Scientist: The target is a winged helix-turn-helix domain-containing protein from Prevotellaceae, with this sequence: MTEKRTKATTTTARKAAPRKTAAKKAVKAVELTWANAGSKAGDVYQALAAAQGPLTVAEIAKNENISEDEVLVGIGWLFKEGKIKDEDGKVTLA

The starting minibinder is: SEEEIEELKEKFDIILEMFKEALQKAPPEKAVKILAFFKKKLKEVYKKKMKENADDEELKKEIEKIYGMFMTKAIDVVDEVMEEKKAAQ

The predicted pose of the binder on its target:
């Protein structure tokens, strides 16, 4: 008497999803120089001017192809200069 | 040397004047492209000066500071010109 109903689902996915262990974007330390800080402020300003609206740190990083840590450096500079304002966890031109 | 620094500041000042003039003449929707172009020009001059002085660590630090300062000036120019255009509406 076979009372054990096997809920056999047709699964053809016997291979594990490919794993990209070679994530090429190694996190690098932010260069702490006047030149880099000013450069990243310019990059953040440019992204916000292009968007014409608020962006998150991640969106700015993607748009400018820089790290989130670099975006934060630029944001700090721009806040001090009065060029941006916060908006619900995002930033936009003041 | 002081002469190298003054020459660099003069080059950057010329670039900024051209940048301001371009922003003033262009329609507002071109401002982002104009900014991107002039950021690239500032960076090209900066990189060349850093290469030319690769063995002078004190001068390199001054060049880095001047480049960062001029990026702030470029941002101020955008802000100033856009305010002028707004006031002319």
């Amino acid at each position: 008497m076979t009372e054990k109903r096997t809920k056999a689902t047709t699964t053809t996915a016997r291979k594990a999803a490919p794993r990209k262990t070679a994530a090429k974007k190694a996190v690098k330390a932010v260069e702490l120089t006047w030149a880099n800080a000013g450069s990243k402020a310019g990059d953040v300003y440019q992204a916000l001017a292009a968007a014409q609206g608020p962006l998150t740190v991640a969106e700015i990083a993607k748009n400018e192809n820089i790290s989130e840590d670099e975006v934060l450096v630029g944001i700090g500079w721009l806040f001090k200069e009065g060029k941006i304002k916060d908006e619900d966890g995002k930033v936009t031109l003041a | 040397s002081e002469e190298e620094i003054e020459e660099l500041k003069e080059k950057f000042d010329i670039i900024l004047e051209m940048f301001k003039e371009a922003l003033q003449k262009a329609p507002p929707e071109k401002a982002v492209k104009i900014l991107a172009f002039f950021k690239k020009k500032l960076k090209e001059v900066y990189k060349k000066k850093m290469k030319e002085n690769a063995d002078d660590e004190e001068l390199k630090k001054e060049i880095e500071k001047i480049y960062g300062m001029f990026m702030t000036k470029a941002i101020d120019v955008v802000d100033e010109v856009m305010e002028e255009k707004k006031a002319a509406q």

Colleague: Every structure and binding outcome here comes from computation rather than measurement.

Scientist: Is the interaction with the target likely to be reinforced by K39Q?

Colleague: No, likely undermined, and badly. Lys39, in the binder's second helix, forms a salt bridge with target Asp43 and hydrogen bonds to Gln46 and the backbone of Gly42. The glutamine variant has no reliably predicted pose. Glutamine can hydrogen bond, but it is shorter and uncharged, so lysine's reach and charge probably matter. The starting design remains the reference.

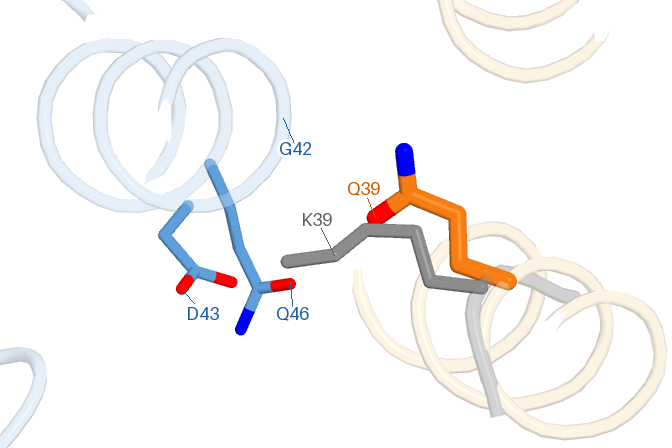
K39Q laid onto the earlier pose near target Gly42, Asp43 and Gln46, with the old side chain gray, the new one orange and target residues blue. Here and below, any dashes link polar atoms that lie close in one sampled model; the text goes by what most predictions agree on, which may be fewer bonds.

Scientist: Do Y67L and G68F together weaken or strengthen binding?

Colleague: They greatly weaken predicted binding, and are dropped. In the binder's third helix, Tyr67 rests against target Ala35, while Gly68 just grazes Trp34, Ala35, Gly38 and Trp77. Phenylalanine may be too bulky for a spot so near the target, but the variant cannot be placed with confidence, and losing the tyrosine ring could also contribute.

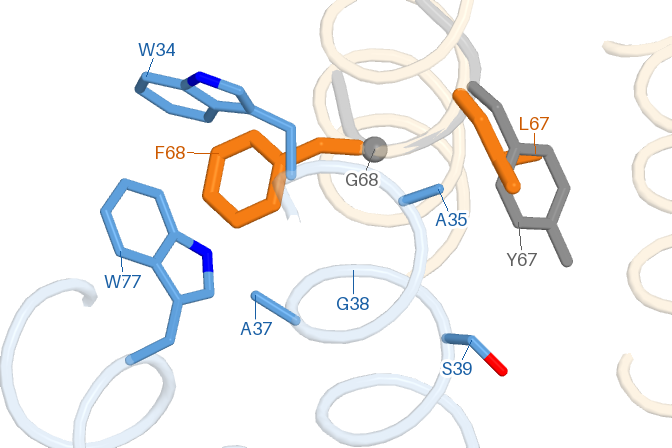
G68F and Y67L beside target Trp34, Ala35, Gly38 and Trp77.

Scientist: Is the pair M71H and I75L favourable or unfavourable for binding?

Colleague: Strongly unfavourable in the prediction, so the reference stands. Binder Met71 lies across target Gly38 and Gly42, and binder Ile75 meets target Tyr45 and Lys83. Flexible, nonpolar methionine plausibly suits the bare helix surface those glycines leave better than a polar ring does. Leucine also changes the branching at 75. No dependable pose emerges, and the two effects can't be separated.

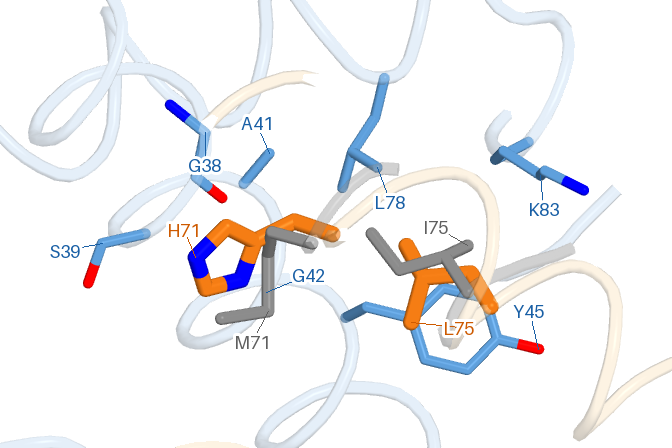
I75L and M71H near target Gly38, Gly42, Tyr45 and Lys83.

Scientist: Does the I75V variant lose or gain affinity relative to the reference?

Colleague: It loses a great deal of predicted affinity and is set aside. Valine keeps isoleucine's branching but is one carbon shorter, and that alone leaves the binding pose uncertain. I infer that the full side chain is needed to fill the space by target Tyr45 and Lys83.

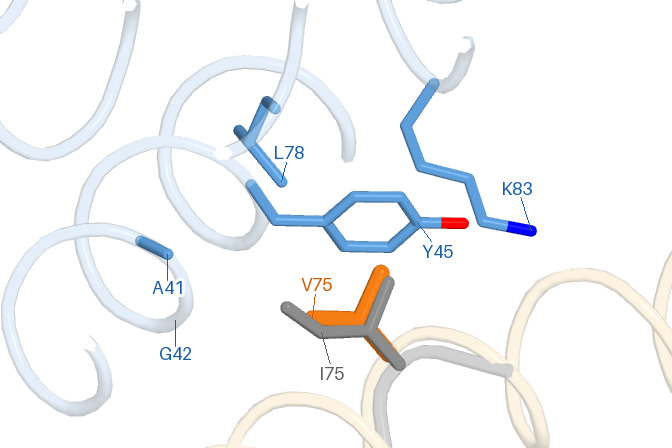
I75V among target Ala41, Gly42, Tyr45, Leu78 and Lys83.

Scientist: What's the effect of G68V with D79L on binding?

Colleague: Negative, and heavily so in the model, which finds no convincing pose. Binder Asp79, in the third helix, has a salt bridge to target Lys83 that leucine cannot make. Valine at 68 may also crowd target Trp34 and Trp77, and it is a poor helix former. Either could be responsible, and neither is kept.

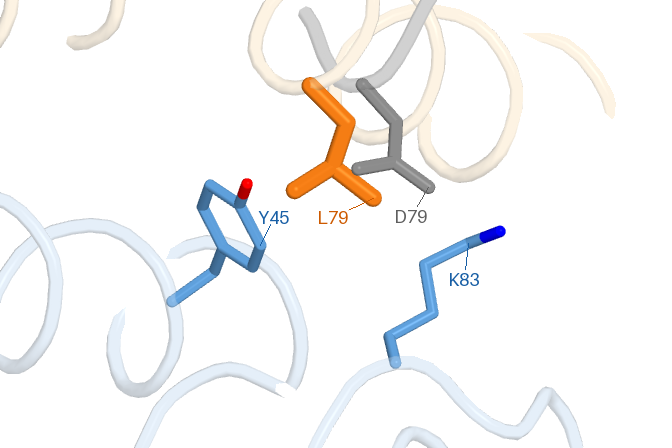
D79L next to target Tyr45 and Lys83.

Scientist: Are L35I, A36G and E64K together likely to reinforce the interaction?

Colleague: No, they likely undermine it severely, and are discarded. Binder Leu35 sits against target Tyr45 and Gln46, and binder Ala36 brushes Gln46. Binder Glu64 contacts target Thr33 and Ala35, close to the like charge of Glu31. Lysine might seem a better partner for that acid, yet the variant has no trustworthy pose. Isoleucine and glycine may unsettle the binder's second helix, masking whatever lysine does.

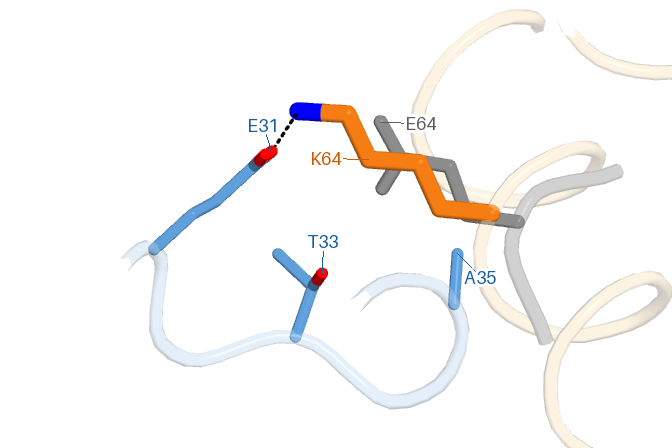
E64K near target Glu31, Thr33 and Ala35.

Scientist: Does Y46T with E64Q weaken or strengthen binding?

Colleague: It weakens predicted binding sharply, so we stay with the starting design. Binder Tyr46, in the second helix, reaches target Ala35, which the much shorter threonine probably cannot do. Glutamine at 64 retains glutamate's shape without its charge. The tyrosine seems the greater loss, but that is an inference, with no firm pose to inspect.

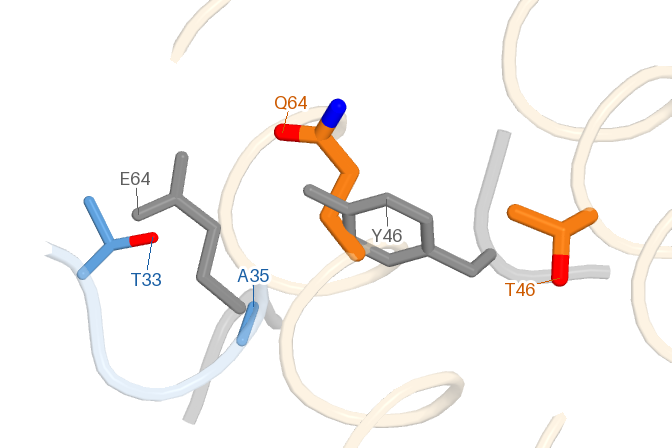
E64Q and Y46T around target Thr33 and Ala35.

Scientist: Is E10R with L35F favourable or unfavourable for binding?

Colleague: Strongly favourable, as predicted, and this becomes the reference. Binder Phe35 keeps leucine's contacts with target Tyr45 and Gln46 and extends to Gly42. A broad ring plausibly covers the flat patch beside that glycine more fully. Position 10, in the binder's first helix, has no consistent target contact before or after. Phe35 is the more obvious explanation, though it isn't tested alone.

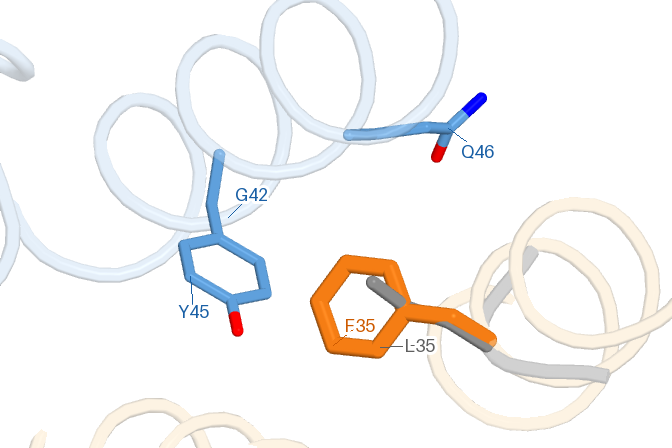
L35F against target Gly42, Tyr45 and Gln46.

Scientist: Does the K86R variant lose or gain affinity?

Colleague: It gains predicted affinity and takes over as the reference. Position 86 is near the end of the binder's third helix, and neither lysine nor arginine touches the target consistently. Both are positive, and the contacts don't explain the gain.

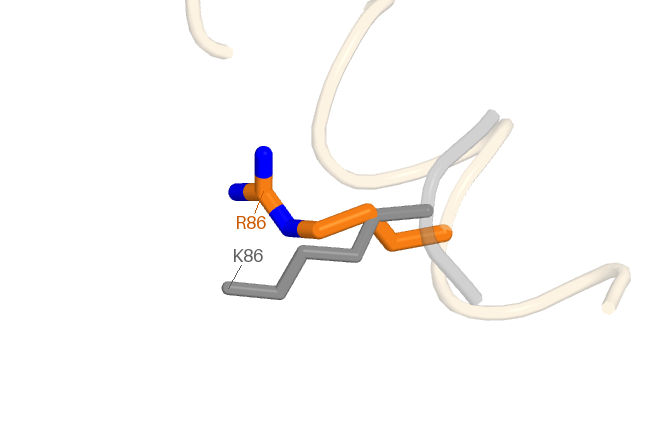
K86R, with no target residue close enough to be drawn.

Scientist: What do Y67S and I75P do to binding?

Colleague: Negative, by a wide predicted margin, with no credible pose. Serine removes the binder ring that meets target Ala35. Proline replaces the side chain facing target Tyr45 and Lys83 and, lacking a backbone NH, probably disrupts the binder's third helix. The reference is unchanged.

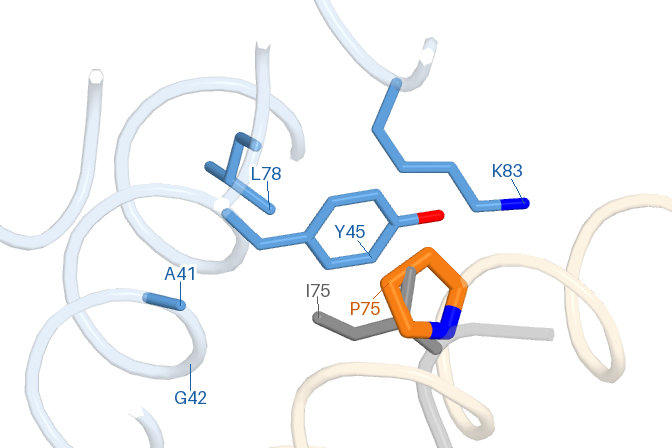
I75P laid onto the earlier pose near target Tyr45, Leu78 and Lys83.

Scientist: Is the interaction likely to be reinforced by E64Q and G68A?

Colleague: Yes, likely reinforced, and both carry forward. Binder Gly68 only skims target Trp34, Gly38 and Trp77, whereas alanine nestles against both tryptophans. A methyl group may fill a gap too small for valine or phenylalanine, and alanine favours helices. Binder Gln64 still contacts target Thr33 and Ala35, though glutamate's backbone hydrogen bond to Ala35 is absent. The credit can't be divided, but E64Q is evidently tolerable here, which points toward Y46T in the earlier pairing.

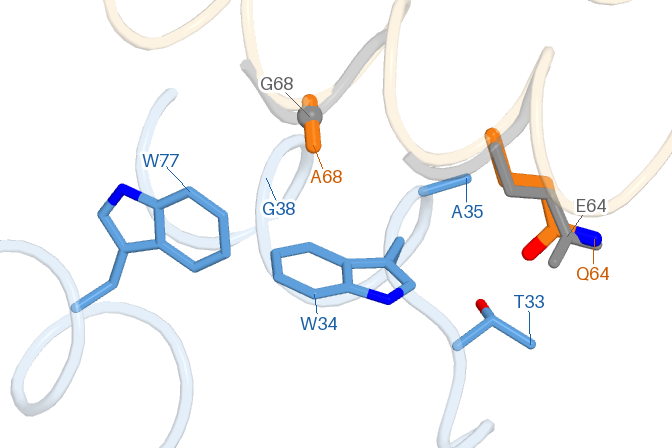
E64Q and G68A by target Thr33, Trp34, Ala35, Gly38 and Trp77.

Scientist: Does K65M weaken or strengthen binding?

Colleague: It weakens binding in the model, so lysine stays. Both side chains lie against target Trp34 from the binder's third helix, so the contacts don't account for the drop. Lysine's positive charge may interact favourably with the aromatic ring, or simply suit a partly exposed site.

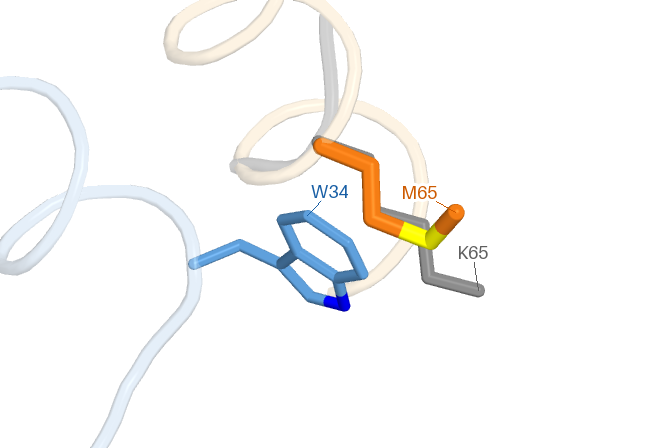
K65M beside target Trp34.

Scientist: Is F35Y with Q64F favourable or unfavourable for binding?

Colleague: Very unfavourable by prediction, and neither is retained. The binder adopts a different pose. Its residue 35 leaves target Gly42, Tyr45 and Gln46 and only grazes Thr33 and Val73. Its residue 64 leaves target Thr33 and Ala35 for a hydrophobic patch of Val57, Leu72, Ile75, Phe79 and Val91. The added hydroxyl may fit the original site poorly, or the new phenylalanine may favour another surface. Fresh hydrophobic contacts need not mean a better design.

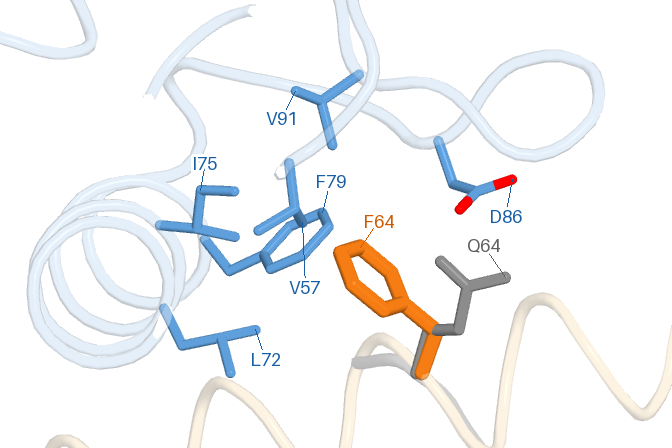
Q64F, with the old binder laid onto the new pose, near target Val57, Leu72, Ile75, Phe79 and Val91.

Scientist: Does the variant with F12L, I15L and K61E lose or gain affinity?

Colleague: It gains affinity in the calculation and becomes the reference. Positions 12 and 15, in the binder's first helix, make no lasting target contact either way, so the leucines might act through the binder's own fold. Binder Glu61 lightly touches target Trp34, where lysine had no regular contact, and binder Gln64 gains a hydrogen bond to the backbone of target Ala35. No one mutation can be credited.

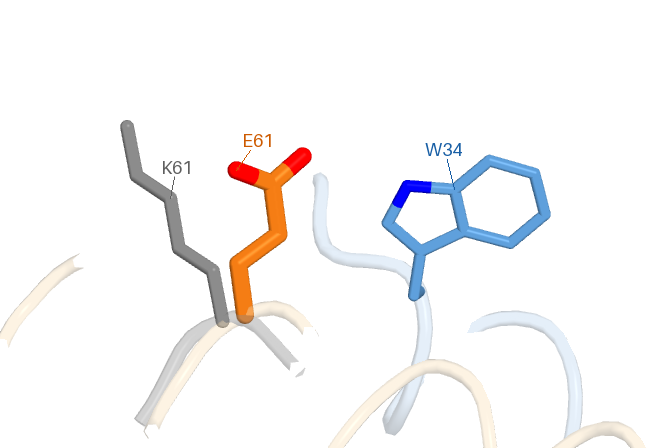
K61E near target Trp34.

Scientist: What's the effect of A36Y, K65V and Y67G on binding?

Colleague: Negative, with a large predicted loss, so all are dropped. Binder Tyr36 engages target Gln46 more fully than alanine does, binder Val32 gains contact and a backbone hydrogen bond there, and binder Val65 still meets target Trp34. But glycine at 67 gives up the tyrosine's contacts with target Ala35 and Ser39, and binder Gln64 loses its hydrogen bonds to target Thr33 and Ala35. Those losses, perhaps with the missing charge at 65, seem to outweigh the gains.

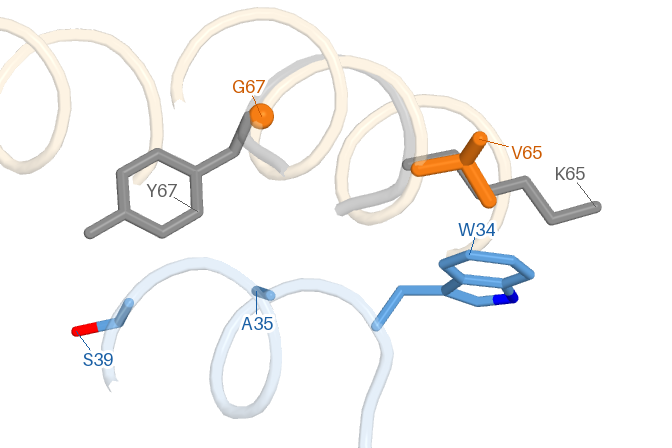
K65V and Y67G near target Trp34, Ala35 and Ser39.

Scientist: Are E61K and Q64E together likely to reinforce the interaction?

Colleague: No, it is likely left about as it is, and the reference stays. Both mutations restore starting residues. Binder residue 61 loses its light touch on target Trp34. Binder Glu64 keeps contact with target Ala35 but lacks glutamine's hydrogen bonds to it and Thr33, while binder Ala68 regains contact with target Trp34. So those hydrogen bonds look dispensable. The earlier gains may owe more to Ala68 and the leucines, although opposing effects could cancel here.

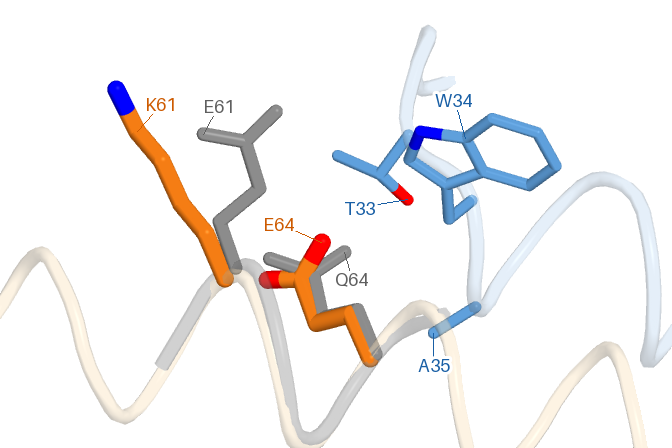
Q64E and E61K by target Thr33, Trp34 and Ala35.

Scientist: Do Y46K, E61S and D76E weaken or strengthen binding?

Colleague: They weaken predicted binding greatly, leaving no well-defined pose, and are not kept. Binder Tyr46 again loses the ring that meets target Ala35, and binder Glu61 had only slight contact with target Trp34. Binder Asp76 forms a salt bridge with target Lys83; glutamate preserves the charge but may overshoot. The result with Y46T makes the tyrosine a suspect, without isolating it.

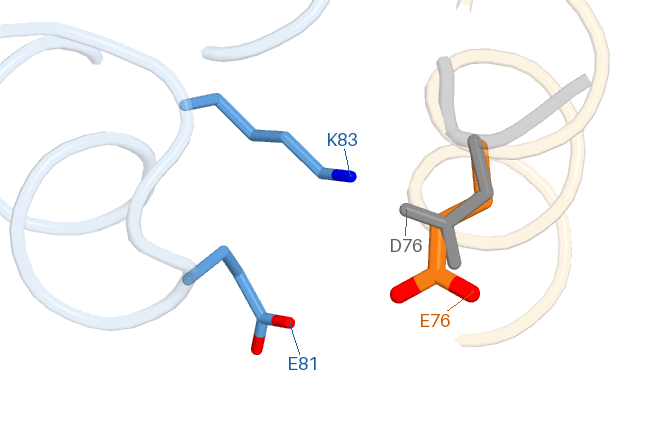
D76E near target Glu81 and Lys83.

Scientist: Which design is best overall?

Colleague: The one carrying E10R, F12L, I15L, L35F, K61E, E64Q, G68A and K86R. It is predicted to bind far better than the start, with a confidently modelled interface.

Its sequence is: SEEEIEELKRKLDILLEMFKEALQKAPPEKAVKIFAFFKKKLKEVYKKKMKENADDEELKEEIQKIYAMFMTKAIDVVDEVMEEKRAAQ

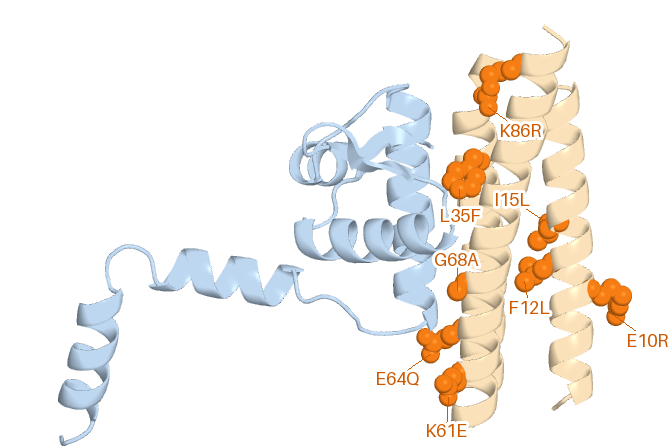
The whole final complex, with the target pale blue, the binder pale orange and side chains that differ from the start as orange spheres.

Scientist: What does this target want from a binder?

Colleague: The predictions favour close nonpolar cover of the target helix bearing Gly38, Gly42 and Tyr45. The binder supplies phenylalanine at 35, methionine at 71 and isoleucine at 75, with Val78 against target Tyr45 and Val32 against target Ala49 and Ala50. Around target Trp34, Ala35 and Trp77, they favour binder tyrosines at 46 and 67, lysine at 65 and a small alanine at 68. Either glutamine or glutamate appears workable at 64.

Polar partners complete the fit. Binder Lys39 pairs with target Asp43, binder Asp76 and Asp79 pair with target Lys83, and binder Thr72 hydrogen bonds to target Trp77.

The clearest predicted warnings, from single mutations, are against shortening binder Ile75 or replacing Lys39 or Lys65 with the neutral residues tried. Combined mutations also argue, less directly, against removing either tyrosine, adding bulk at 68, placing an aromatic at 64, altering the aspartates facing target Lys83, or putting proline in the third helix.